Mutations in a minibinder designed against a Bacillota DUF4406 domain-containing protein

Target, the DUF4406 domain-containing protein: MRIYISGAITGTNDYMQRFLKAEETLKNDYSVVNPAVVCSMLPINFTHSEYMDVCLVLLEKCDSIYMLKGWETSKGANIELTYAKNRKMNILYEENEDER

Starting minibinder: NLSSYDSYTVFKILKKAGVEGVSSNQLGIFAVQVASIVKELGIKSDELSPEDIVSLLRKFKDNAKNLRVPRSELREAIEEIVREKSQ

All structures and binding changes described here were predicted by a computational model, not measured.

1. Mutating binder Arg68 to Leu was predicted to diminish binding. This loop arginine had hydrogen-bonded to the backbone of target Cys39 and Leu42 and rested against Ser40. A leucine side chain cannot form such bonds, which may explain the loss, although the mutant could not be placed reliably.

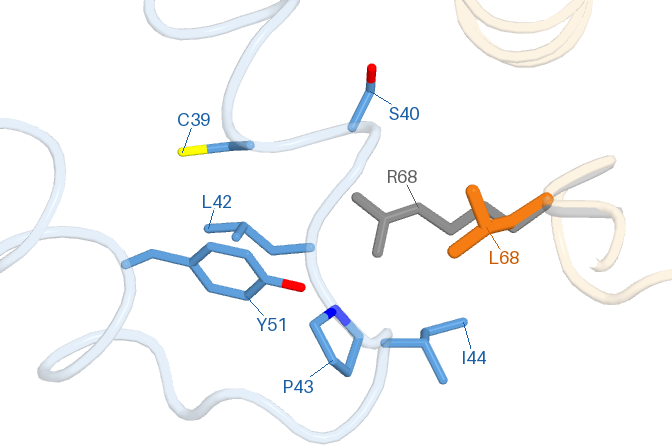
Arg68 to Leu, laid onto the earlier pose near target Cys39, Ser40 and Leu42, with the old side chain gray, the new one orange and target residues blue. Only one of the repeated predictions is pictured each time, with dashes for its possible hydrogen bonds; the text follows the consensus of the predictions, so the two can differ.

2. With Phe11 mutated to Ser in the binder's first helix, predicted binding was reduced. The ring had lain against target Gln17, and a small serine would probably cover less of that surface. The mutant's pose was too uncertain to check this.

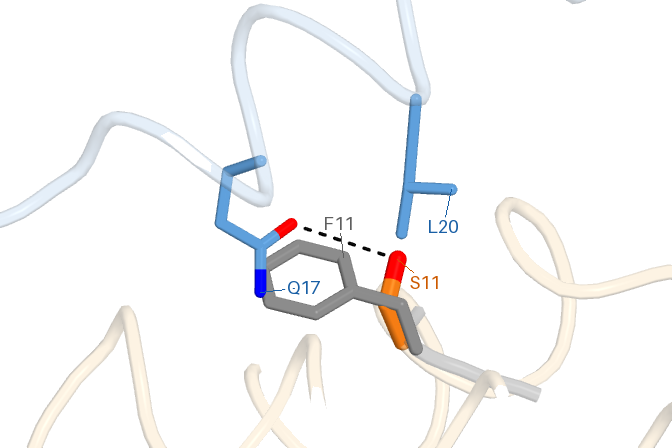
Phe11 to Ser, with target Gln17 and Leu20.

3. Gly28 to Phe, in the binder's second helix, was predicted to be harmful. Glycine had only grazed target Met16 and Leu20, and there may have been no room for a ring. Again, no dependable pose emerged.

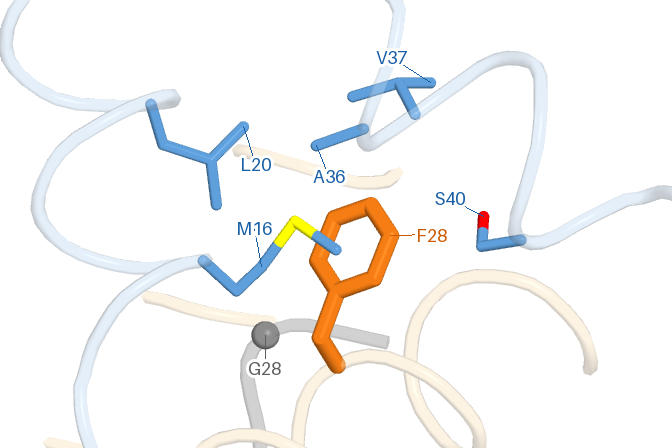
Gly28 to Phe, with target Met16, Leu20, Val37 and Ser40.

4. Ser7 to Arg, in the binder's first helix, was predicted to boost binding greatly and gave a new running best. Serine had contacted only target Leu20, whereas arginine also reached Val37 and formed a salt bridge with Glu23. Its long stem and positive tip appeared to suit a hydrophobic patch with an acidic edge. Binder Phe11 also gained contact with Leu20, while Val32 lost it.

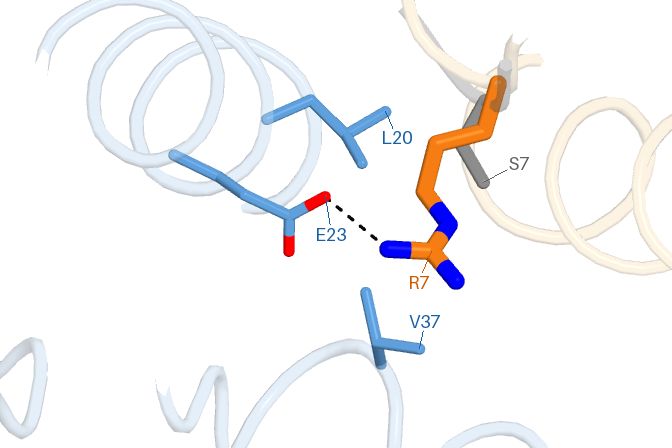
Ser7 to Arg, with target Leu20, Glu23 and Val37.

5. Asn1 to Ser left predicted binding essentially unchanged, and the running best stood. Neither residue at the binder's N-terminus made lasting contact with the target.

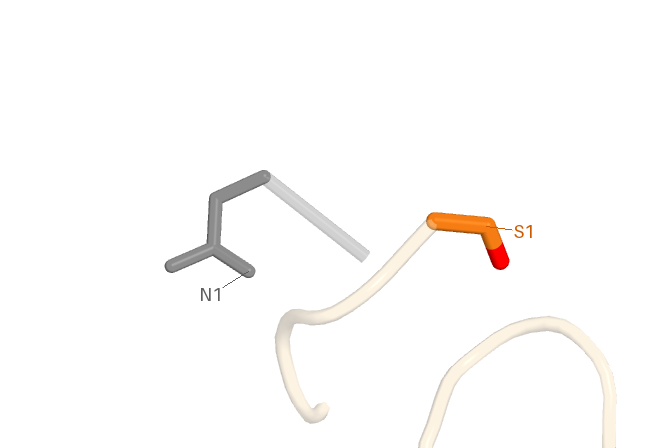
Asn1 to Ser, with the old binder laid onto the new pose and no target residue close enough to draw.

6. A mutant combining Tyr8 to Trp and Ser24 to Thr scored above the running best and replaced it. In the binder's first helix, tryptophan met the same target residues as tyrosine (Leu20, Lys21 and Glu24), but with a broader ring. In the second helix, threonine exchanged serine's hydrogen bond to target Gln17 for packing against Asp14 and Gln17. Either could have improved the fit, and their contributions were not separated.

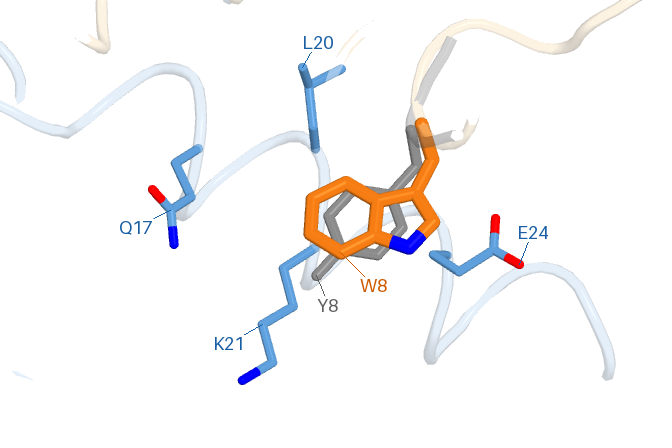
Tyr8 to Trp, with target Gln17, Leu20, Lys21 and Glu24.

7. Mutating binder Arg7 to Glu was predicted to diminish binding sharply. The salt bridge to target Glu23 and the packing on Val37 disappeared, and Leu20 was only brushed. A shorter, negative side chain was probably a poor match for both the hydrophobic patch and its acidic neighbour.

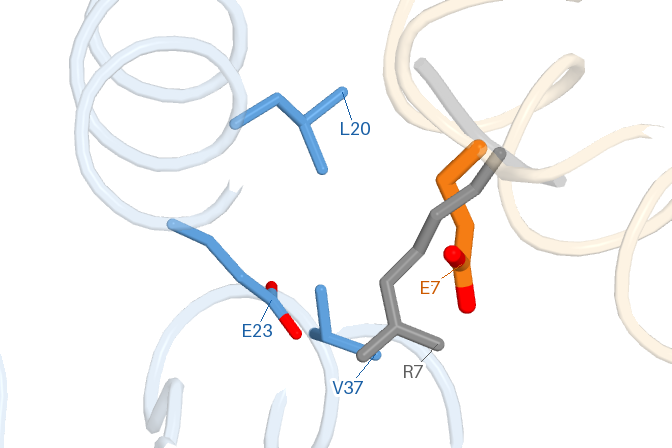
Arg7 to Glu, with target Leu20, Glu23 and Val37.

8. Lys65 to Glu, in a binder loop, was predicted to be harmless but no improvement, and was not kept. Lysine had leaned on target Ile44, which glutamate scarcely reached. Neither that contact nor the positive charge seemed to matter much.

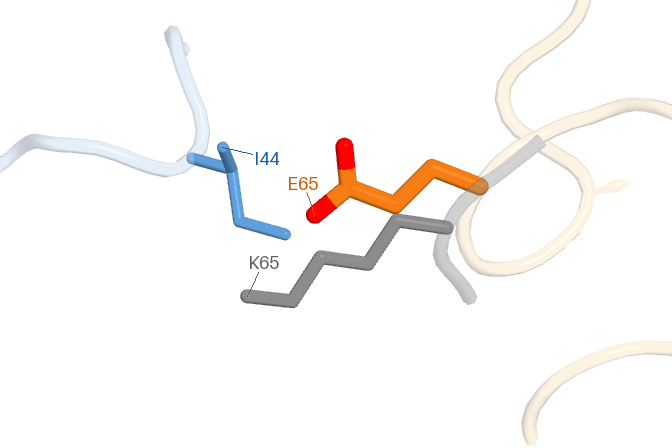
Lys65 to Glu, with target Ile44.

9. For Ser36 to Leu, in the binder's second helix, predicted binding was about the same, so serine remained. Both side chains merely skimmed target Met41, so the added hydrophobic bulk found little to pack against.

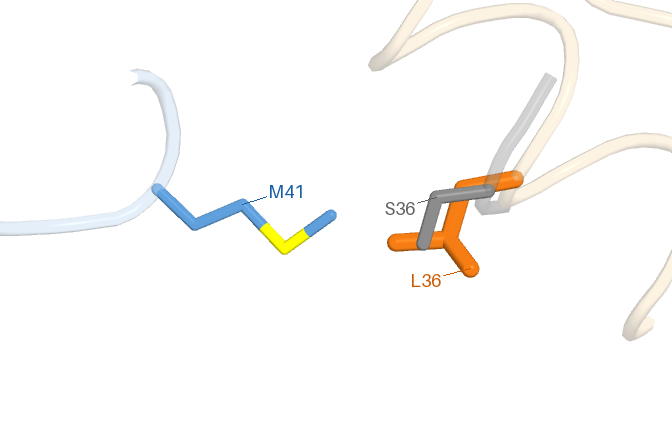
Ser36 to Leu, with target Met41.

10. The binder mutation Phe11 to Leu scored below the running best. Leucine retained contact with target Gln17 but not Leu20, suggesting that the larger ring spanned the two better. Elsewhere, binder Lys15 and Val32 gained contacts with Gln17 and Leu20, respectively, while Lys65 lost Ile44.

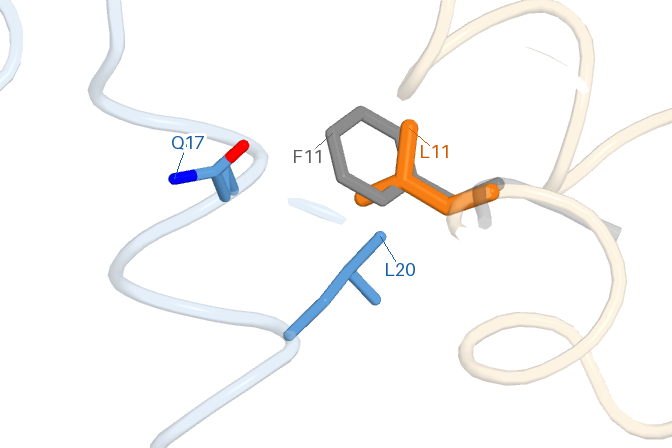
Phe11 to Leu, with target Gln17 and Leu20.

11. When binder Arg7 was mutated to Pro, predicted binding was greatly reduced. Proline still touched target Leu20 but lost Glu23 and Val37, and it may also have disturbed the first helix. Binder Asp6 lost a salt bridge to target Lys27, Lys65 left Ile44, and Val32 replaced Phe11 against Leu20.

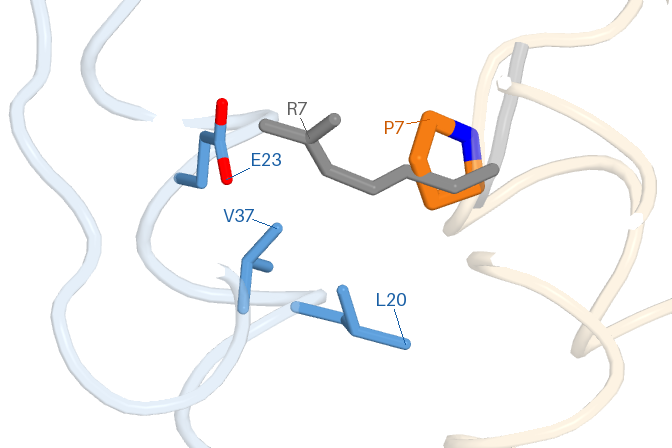
Arg7 to Pro, with target Leu20, Glu23 and Val37.

12. Glu51 to Ser, in the binder's third helix, scored level with the running best and was not carried forward. Neither side chain engaged the target consistently.

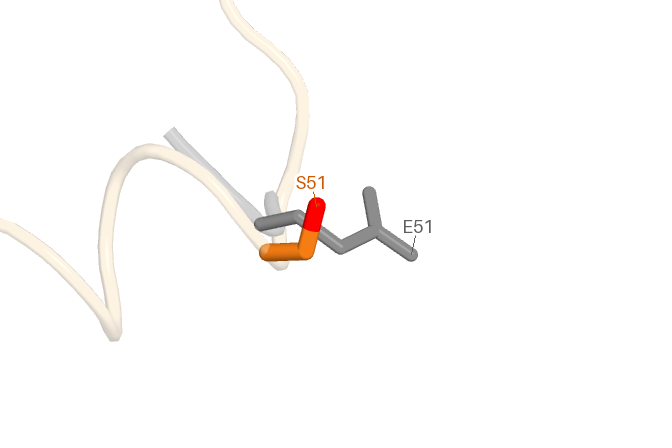
Glu51 to Ser, with no target residue close enough to draw.

13. Together, the binder mutations Arg7 to Leu and Ser36 to Tyr were predicted to be very harmful. Leucine preserved the packing on target Leu20 and Val37 but could not pair with Glu23. Tyrosine settled against Val37 and Met41, where serine had only skimmed Met41. The missing salt bridge was a plausible cause, given the other mutants at position 7, but a cost from tyrosine could not be excluded.

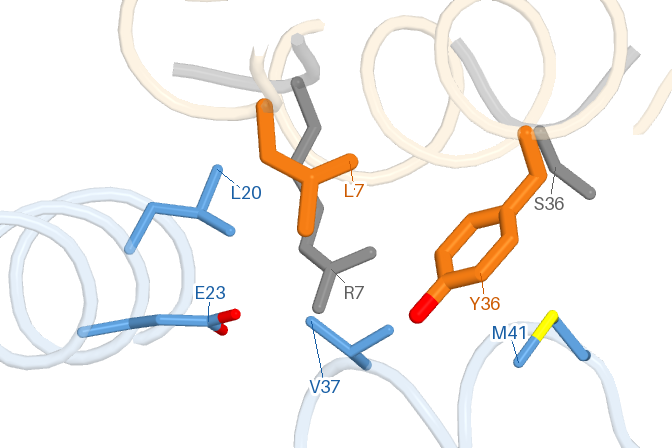
Arg7 to Leu and Ser36 to Tyr, with target Leu20, Glu23, Val37 and Met41.

14. Asp6 to Ser, in the loop before the binder's first helix, was predicted to be helpful, and the mutant became the running best. Aspartate had formed a salt bridge with target Lys27 but also sat near the like charge of Glu24. Neutral serine touched both only lightly, and binder Arg7 gained packing against Glu23. Relief of the repulsion, perhaps with better seating of the arginine, apparently outweighed the lost bridge.

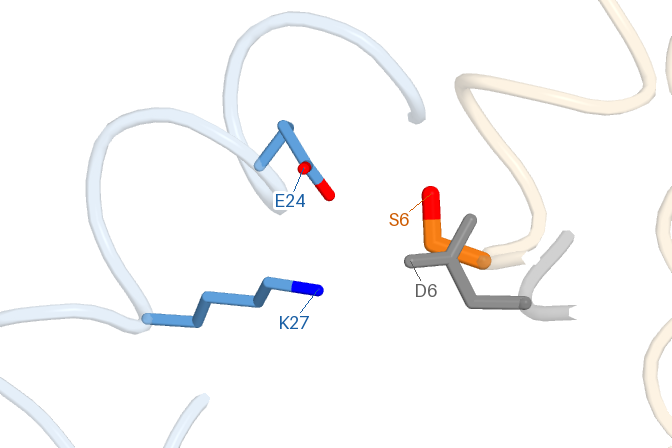
Asp6 to Ser, with target Glu24 and Lys27.

15. Predicted binding was reduced in the mutant carrying Arg7 to Ser and Ile29 to Val. Serine kept target Leu20 but gave up Glu23 and Val37, and binder Val32 again displaced Phe11 from Leu20. In the second helix, the shorter valine only grazed target Met16 and Ser40, whereas isoleucine had packed on Met16. Reversing the earlier gain at position 7 probably contributed, and the valine's own effect remained unresolved.

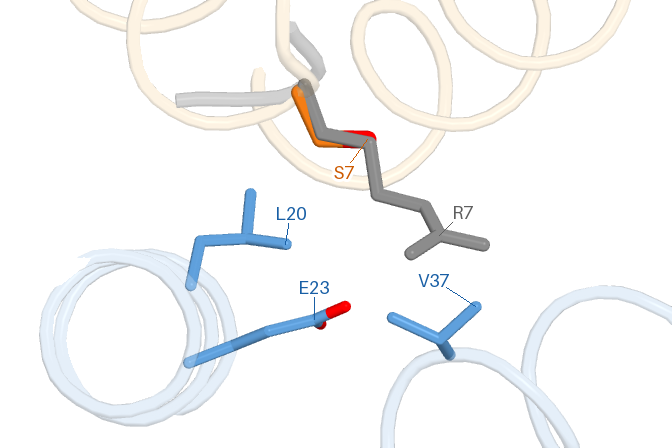
Arg7 to Ser, with target Leu20, Glu23 and Val37.

16. Pairing Arg7 to Asn with Phe11 to Tyr in the binder was predicted to diminish binding. Asparagine, short and uncharged, retained only target Leu20. Tyrosine stayed against Gln17 and added a hydrogen bond to it but lost Leu20, which binder Val32 picked up. The new bond evidently did not offset the losses, though neither mutation was tested alone.

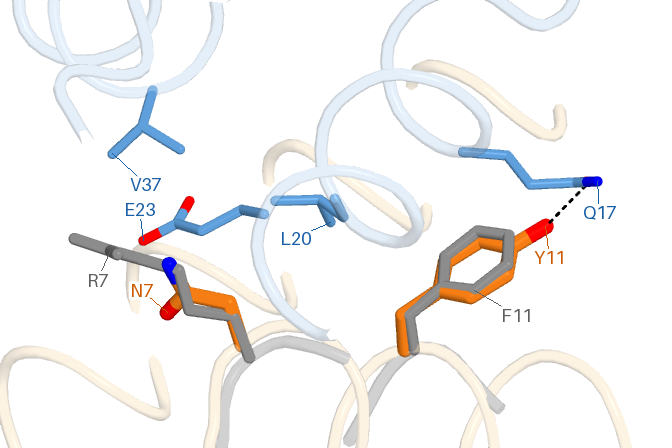
Arg7 to Asn and Phe11 to Tyr, with target Gln17, Leu20, Glu23 and Val37.

The best design overall was mutant 14, carrying Asp6 to Ser, Ser7 to Arg, Tyr8 to Trp and Ser24 to Thr. Its predicted binding was greatly improved over the starting design, and its interface was modelled with confidence.

Final minibinder: NLSSYSRWTVFKILKKAGVEGVSTNQLGIFAVQVASIVKELGIKSDELSPEDIVSLLRKFKDNAKNLRVPRSELREAIEEIVREKSQ

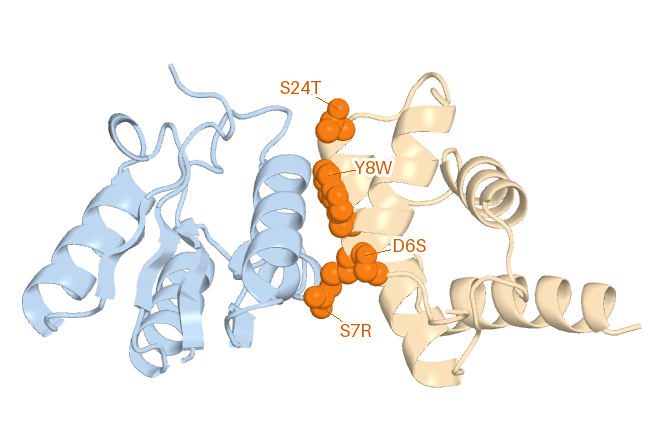
The final complex, with the target pale blue, the binder pale orange and side chains that differ from the start as orange spheres.

The predictions most clearly favored a long, positive side chain at binder position 7, where arginine covered target Leu20 and Val37 and paired with Glu23. Beside it, they preferred neutral serine to aspartate at position 6, near target Glu24. Aromatic rings suited the same target helix, with Phe11 spanning Gln17 and Leu20, and Trp8 lying across Gln17, Leu20, Lys21 and Glu24. Trp8 was supported only jointly with Thr24, which packed on target Asp14 and Gln17.

In a binder loop, the predictions favored keeping Arg68, which in the final model hydrogen-bonded to the target's Leu42 backbone and packed on Ser40 and Ile44. Binder Asn25 bonded to the backbone of target Thr12, Asn13, Tyr15 and Met16 but was never varied. The single mutations tried at binder positions 1, 36, 51 and 65 made little predicted difference. The model disfavored acidic residues at 6 and 7, proline or other losses of the salt bridge at 7, smaller side chains at 11, a bulky ring at 28 and leucine at 68.